User: The target is a bacterial conjugal transfer protein.

Target sequence: MLKKYWIKCPICNGKTRVQVFHNTVLKDFPLFCPKCKLTHIIDVEKLEIVIKNTEKQTFIIYKKGYKNETFT

Starting minibinder: MPELTAEKALSAVSLALKAALKQGKDEESQEFAANNISGILEAFEEENPERYEELKREVKRRIRQKFPNYESFFKKIGLD

The predicted pose of the binder on its target:
Amino acid sequence: MLKKYWIKCPICNGKTRVQVFHNTVLKDFPLFCPKCKLTHIIDVEKLEIVIKNTEKQTFIIYKKGYKNETFT
Amino acid sequence: MPELTAEKALSAVSLALKAALKQGKDEESQEFAANNISGILEAFEEENPERYEELKREVKRRIRQKFPNYESFFKKIGLD
Repeated sequence: MLKKYWIKCPICNGKTRVQVFHNTVLKDFPLFCPKCKLTHIIDVEKLEIVIKNTEKQTFIIYKKGYKNETFT
Repeated sequence: MPELTAEKALSAVSLALKAALKQGKDEESQEFAANNISGILEAFEEENPERYEELKREVKRRIRQKFPNYESFFKKIGLD
């Protein structure tokens, strides 16, 4: 039986309701955090979480090439 | 501290459903979406118990519109 892991909110480290396996790959996944009361768009791979934006994104700066070109 | 309004809760539900539709509509994708939606509903009920049944009805309506196998989806969320 594969072990499941709770996904923690990348902002507040609060427990979410989402569970994954170590080999689960999620791209552009809308993770709802019950503590923040917001949805964070994340990528998950090898249990590593990368936040891309928050639900109430005012600009698409993180998706535009010039932001991706010049900022880490 | 941001409050979870019905508008924000439904927006979060819509994002979860969109992701499930985009990722191939398989059981695993629906389970990720169902877990997300369960968290949204739980957080909303805690803050807005008076409007919880109203929100649940709207969430069920949206799932019925988008997913032919909506009954299994309801069971995953606990909306049966």

All structures and binding effects here come from computed models of the complex, not from measurements.

For the first round, classify the binder variant K25->A + I40->E + N69->D as affinity-enhancing, affinity-reducing or neutral.

Model: Strongly affinity-reducing in the prediction, with no reliable binding pose. Binder I40 rests against target F32, while K25 and N69 make no lasting contact. A carboxylate beside that aromatic ring is a plausible cause, though this round does not separate the changes.

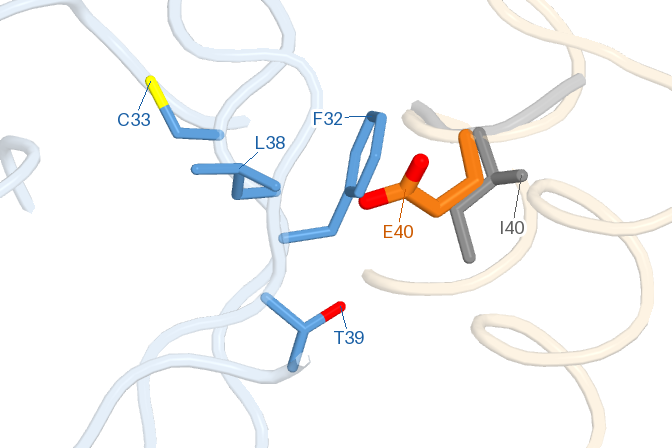
I40->E overlaid on the earlier pose near target F32 and T39, with the old side chain gray, the new one orange and target residues blue. The close-ups each come from a single predicted structure, whose polar contacts are dashed; only those that persist from model to model count as bonds in the text.

User: Is K8->R + A12->M + E47->Q a stronger binder?

Model: No, it is predicted to be much weaker and cannot be placed with confidence. Binder K8 has no stable contact, A12 grazes target F32 and T39, and E47 forms a salt bridge with target K37. Glutamine removes the charge behind that bridge, and methionine may crowd a space that suits alanine.

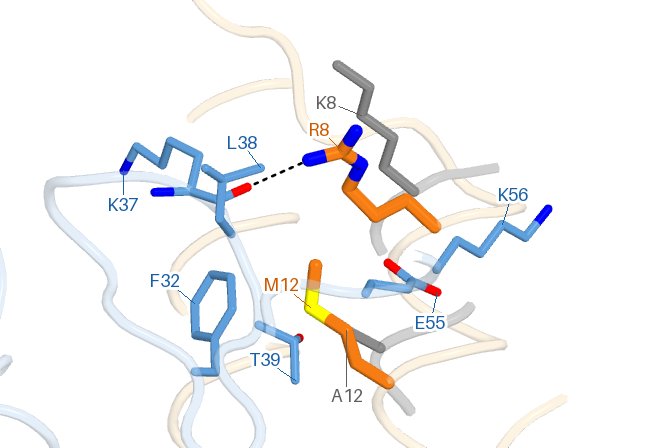
K8->R + A12->M, with target F32, K37, T39 and E55.

User: In which direction does E31->V + E42->G + A43->R push binding?

Model: Sharply downward in the model, leaving no convincing complex. The binder loses the glutamates that pair with target K4 and R17, respectively. Arginine also brings bulk and positive charge to where binder A43 fits against target F32 and K37. Any of these could contribute.

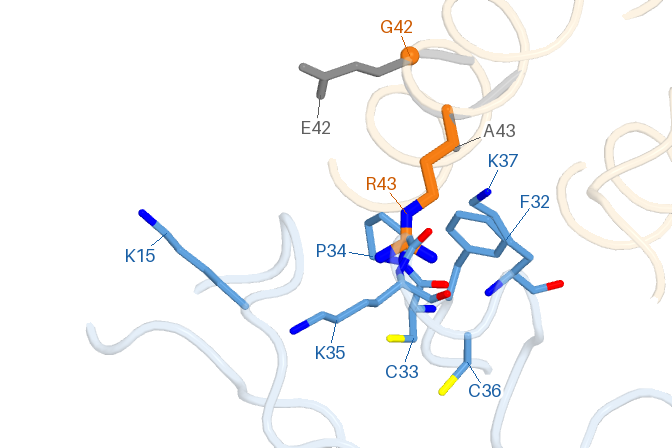
A43->R + E42->G overlaid on the earlier pose, with target F32, P34 and K37.

User: Predict the direction in which L4->W + E28->N + E31->Q shifts affinity.

Model: Downward; predicted affinity drops. Binder W4 lies against target F32 and K37 as leucine does, and position 28 trades a faint contact with target T24 for one with F21. The clearest loss is binder E31's salt bridge to target K4, which neutral glutamine cannot form.

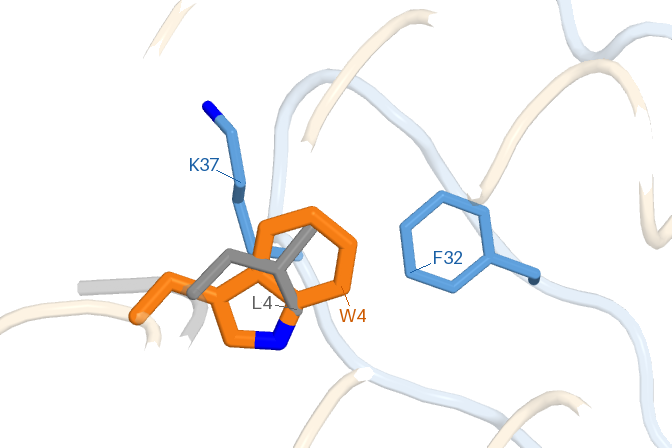
L4->W beside target F32 and K37, with the old binder overlaid on the new pose.

User: How would you classify L15->T + K22->L + N36->D?

Model: As heavily affinity-reducing, with no dependable pose predicted. In the running best, binder L15 touches target P30, T39 and E55, while binder K22 has no regular partner. Binder N36 sits against target V18 and F29 and hydrogen-bonds to the backbone of target P30 and F32. Aspartate lacks asparagine's side-chain hydrogen-bond donor, and threonine offers less nonpolar surface than leucine, so both are suspects.

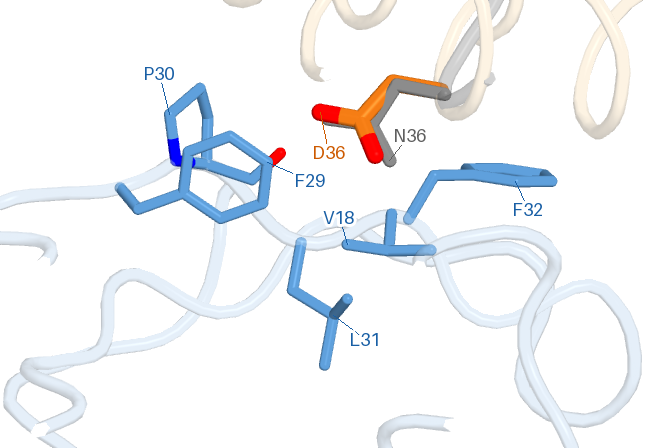
N36->D overlaid on the earlier pose, among target V18, F29, P30 and F32.

User: Does E47->I alone make a stronger binder?

Model: No, a far weaker one is predicted, without a trustworthy pose. Isoleucine cannot replace the salt bridge from the binder's second helix to target K37, which suggests that this pairing helps anchor the complex.

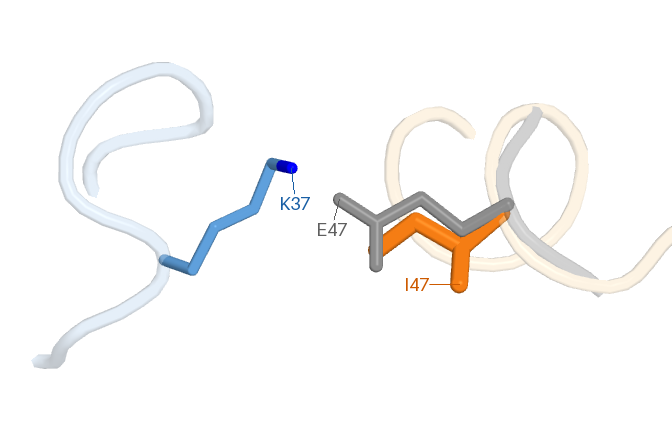
E47->I overlaid on the earlier pose, beside target K37.

User: Which way does K25->A alone push binding?

Model: Upward in the prediction, so it replaces the starting design as the running best. Neither residue at this binder loop position holds a target contact, and binder N36 even loses its packing against target F29, so the contacts do not explain the gain. The first round's failure now points toward I40->E or N69->D.

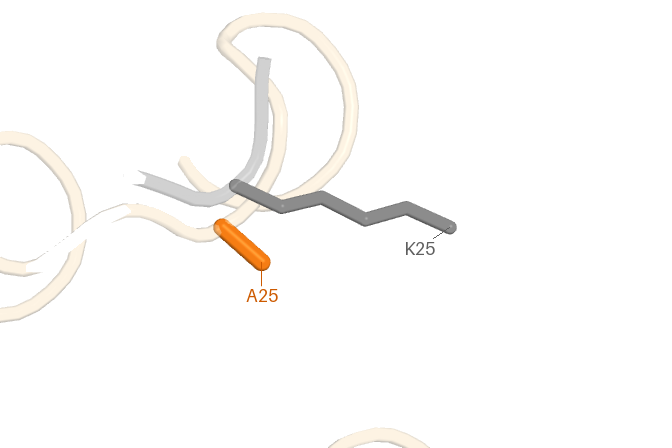
K25->A, with no target residue close enough to draw.

User: What shift in affinity do you predict for S14->D?

Model: Neither direction; computed affinity is about unchanged. This position in the binder's first helix has no steady target partner before or after, and the change is not kept.

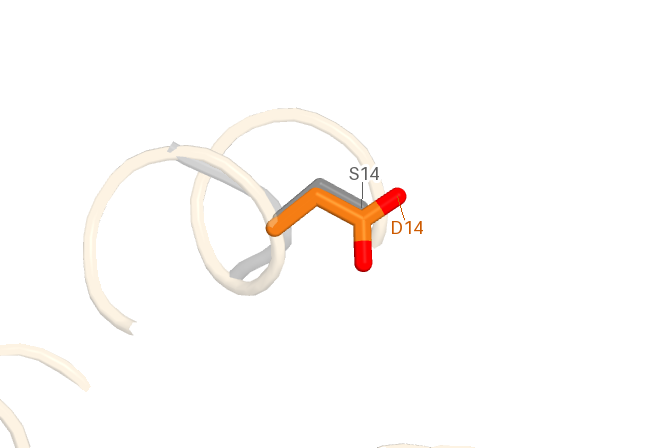
S14->D, with no target residue within drawing range.

User: Is E47->Q alone enhancing, reducing or neutral?

Model: Strongly affinity-reducing in the model, which finds no reliable pose. Binder E47 both lies against target K37 and pairs with its charge. Glutamine keeps nearly the same shape, so the negative charge appears to be what matters.

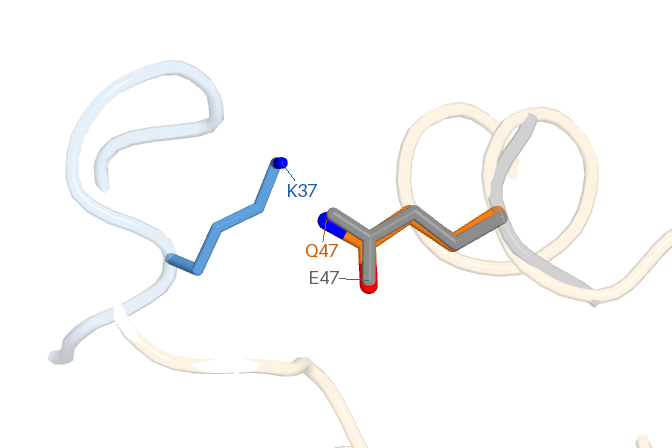
E47->Q overlaid on the earlier pose, next to target K37.

User: Is L4->I + I40->F + A43->V a stronger binder?

Model: No, it is predicted to be much weaker. Binder F40 and V43 keep their predecessors' partners, but I4 loses leucine's hold on target F32 and K37. Binder L15 also lets go of target T39 and E55, and binder N35 of target V18. Gains elsewhere, including a salt bridge from binder K22 to target D28, do not compensate. The reshaped side chains around target F32 may shift how the helices sit.

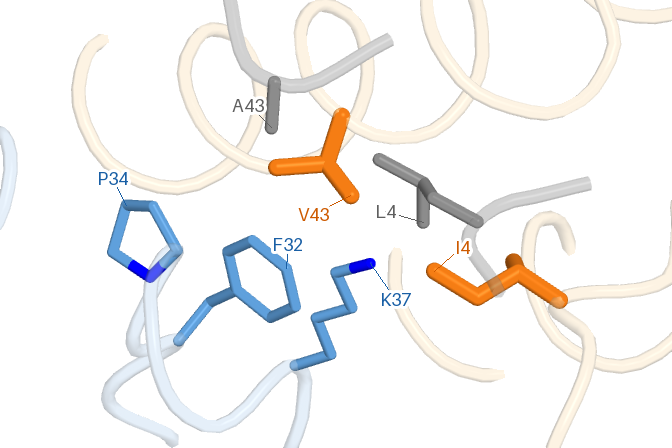
A43->V + L4->I, with target F32, P34 and K37.

User: In which direction does A19->H + S38->T + I77->L push binding?

Model: Upward in the model, and all three join the running best. In the binder's first helix, A19 touches only target P30, whereas histidine also reaches target F29 and hydrogen-bonds to the backbone of target K27. Binder T38 firms up a glancing contact with target R17, and binder N36 gains packing against target V18 and F29. Position 77 has no stable contact. Histidine's ring, able both to pack and to hydrogen-bond, is an appealing explanation, but its effect is not isolated.

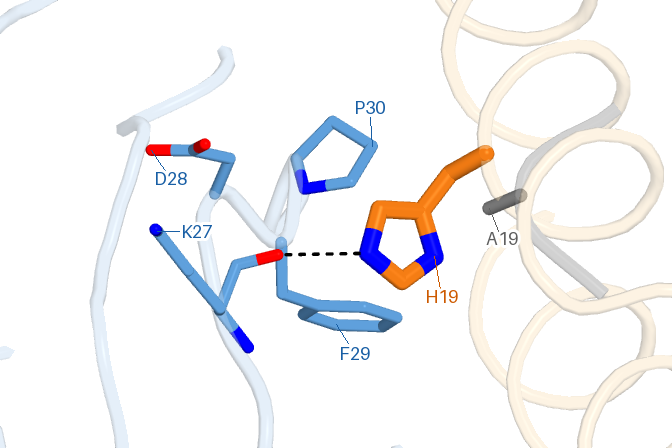
A19->H, with target K27, D28, F29 and P30.

User: Predict how L15->F + E31->D + F32->K shifts affinity.

Model: Downward; affinity is expected to drop. Binder F32 nestles among target V20, T24, L26 and F29, a largely nonpolar patch where lysine retains only F29. Binder D31 loses the salt bridge to target K4, probably because aspartate is too short. Binder F15 keeps target P30 but exchanges target T39 and E55 for Q57 and I60.

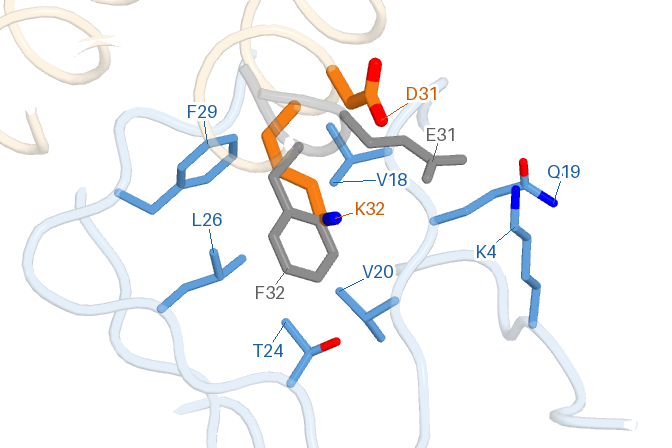
F32->K + E31->D, with target K4, V20, T24, L26 and F29.

User: Classify the effect of D26->S + E28->R + D80->Q on affinity.

Model: Neutral, as predicted, so the running best stays. Binder R28 lies against target F21, whereas glutamate only brushes target T24, but this brings no net gain here. Binder loop positions 26 and 80 have no lasting contacts either way.

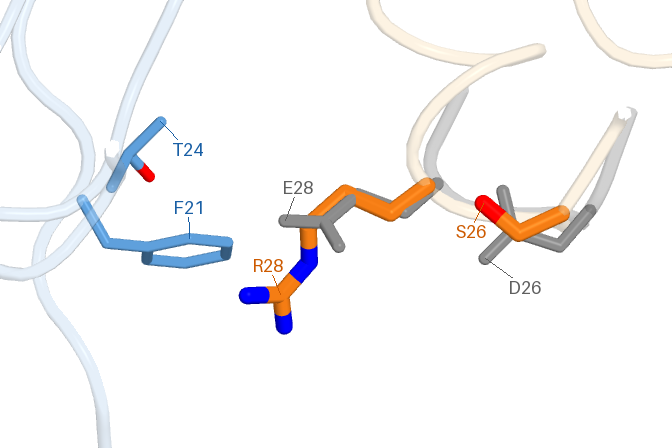
E28->R + D26->S, with target F21 and T24.

User: Does F73->L bind more strongly?

Model: No, it is predicted to bind about as well, and it is not carried forward. Neither side chain at this position in the binder's fourth helix steadily engages the target.

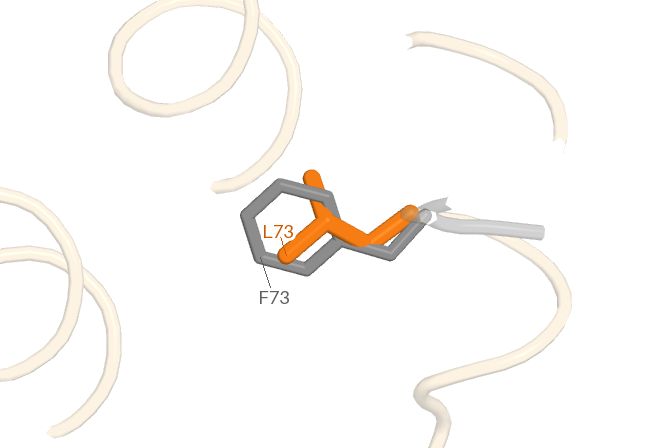
F73->L with the old binder overlaid on the new pose and no target residue near enough to draw.

User: Which way does E7->Q + N36->F + E42->V push binding?

Model: Steeply downward in the prediction, with no credible pose. Phenylalanine is bulkier than binder N36 and cannot make its hydrogen bonds to the target backbone, while valine removes binder E42's salt bridge to target R17. Binder E7 has no steady contact in the running best, making the other changes likelier causes.

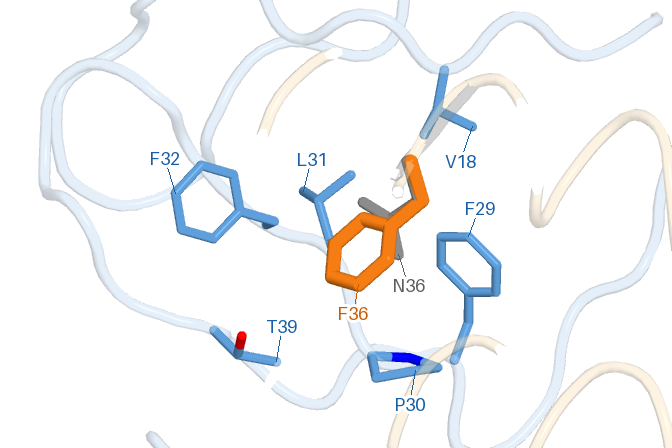
N36->F overlaid on the earlier pose, among target V18, F29, P30 and F32.

User: Predict the direction in which M1->G + S11->T + E28->R shifts affinity.

Model: Upward; predicted affinity rises, making this the running best. Binder R28 again replaces a light touch on target T24 with packing against target F21, a ring that can suit arginine's flat, charged end. Binder positions 1 and 11 hold no stable contacts before or after. Since E28->R also appears in a neutral variant, it cannot take the credit alone.

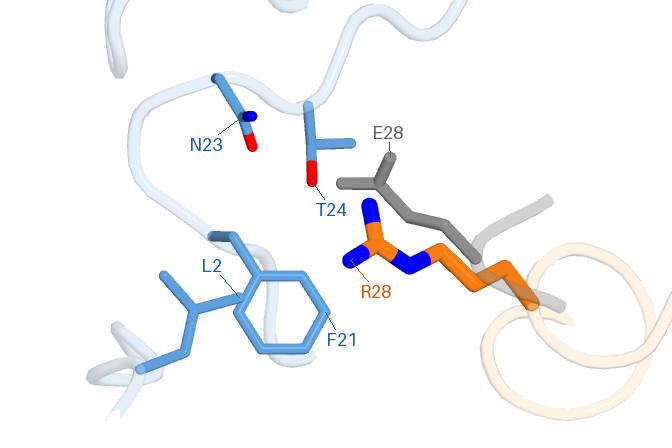
E28->R, with target L2, F21, N23 and T24.

User: Which design is best overall?

Model: The one carrying M1->G + S11->T + A19->H + K25->A + E28->R + S38->T + I77->L. It has a confidently modelled interface and is predicted to bind far better than the start.

Final sequence: GPELTAEKALTAVSLALKHALKQGADERSQEFAANNITGILEAFEEENPERYEELKREVKRRIRQKFPNYESFFKKLGLD

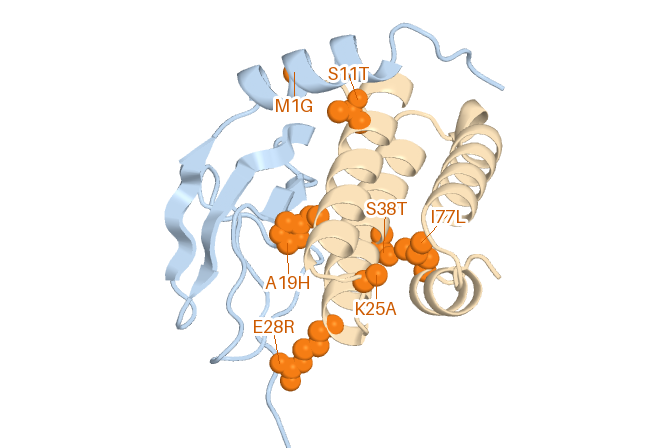
The whole final complex, with the target pale blue, the binder pale orange and side chains that differ from the start as orange spheres.

User: What does this target want from a binder?

Model: The predictions favor a second helix with glutamates facing the target's positive residues: binder E47 opposite target K37, E31 opposite K4, and E42 opposite R17. The case for E47 is the firmest, because it rests on single changes. The others rest on combined ones.

They also favor binder N36 bonding to the target backbone, and aromatic binder F32 in the patch around target V20, L26 and F29. Nonpolar binder L4, I40 and small A43 surround target F32, while binder L15 covers target P30. Binder H19 and R28 add contacts in improved designs, though neither is tested alone.

The predictions argue against neutralizing those glutamates, shortening binder E31, replacing binder N36, or putting charge or extra bulk into the nonpolar contacts.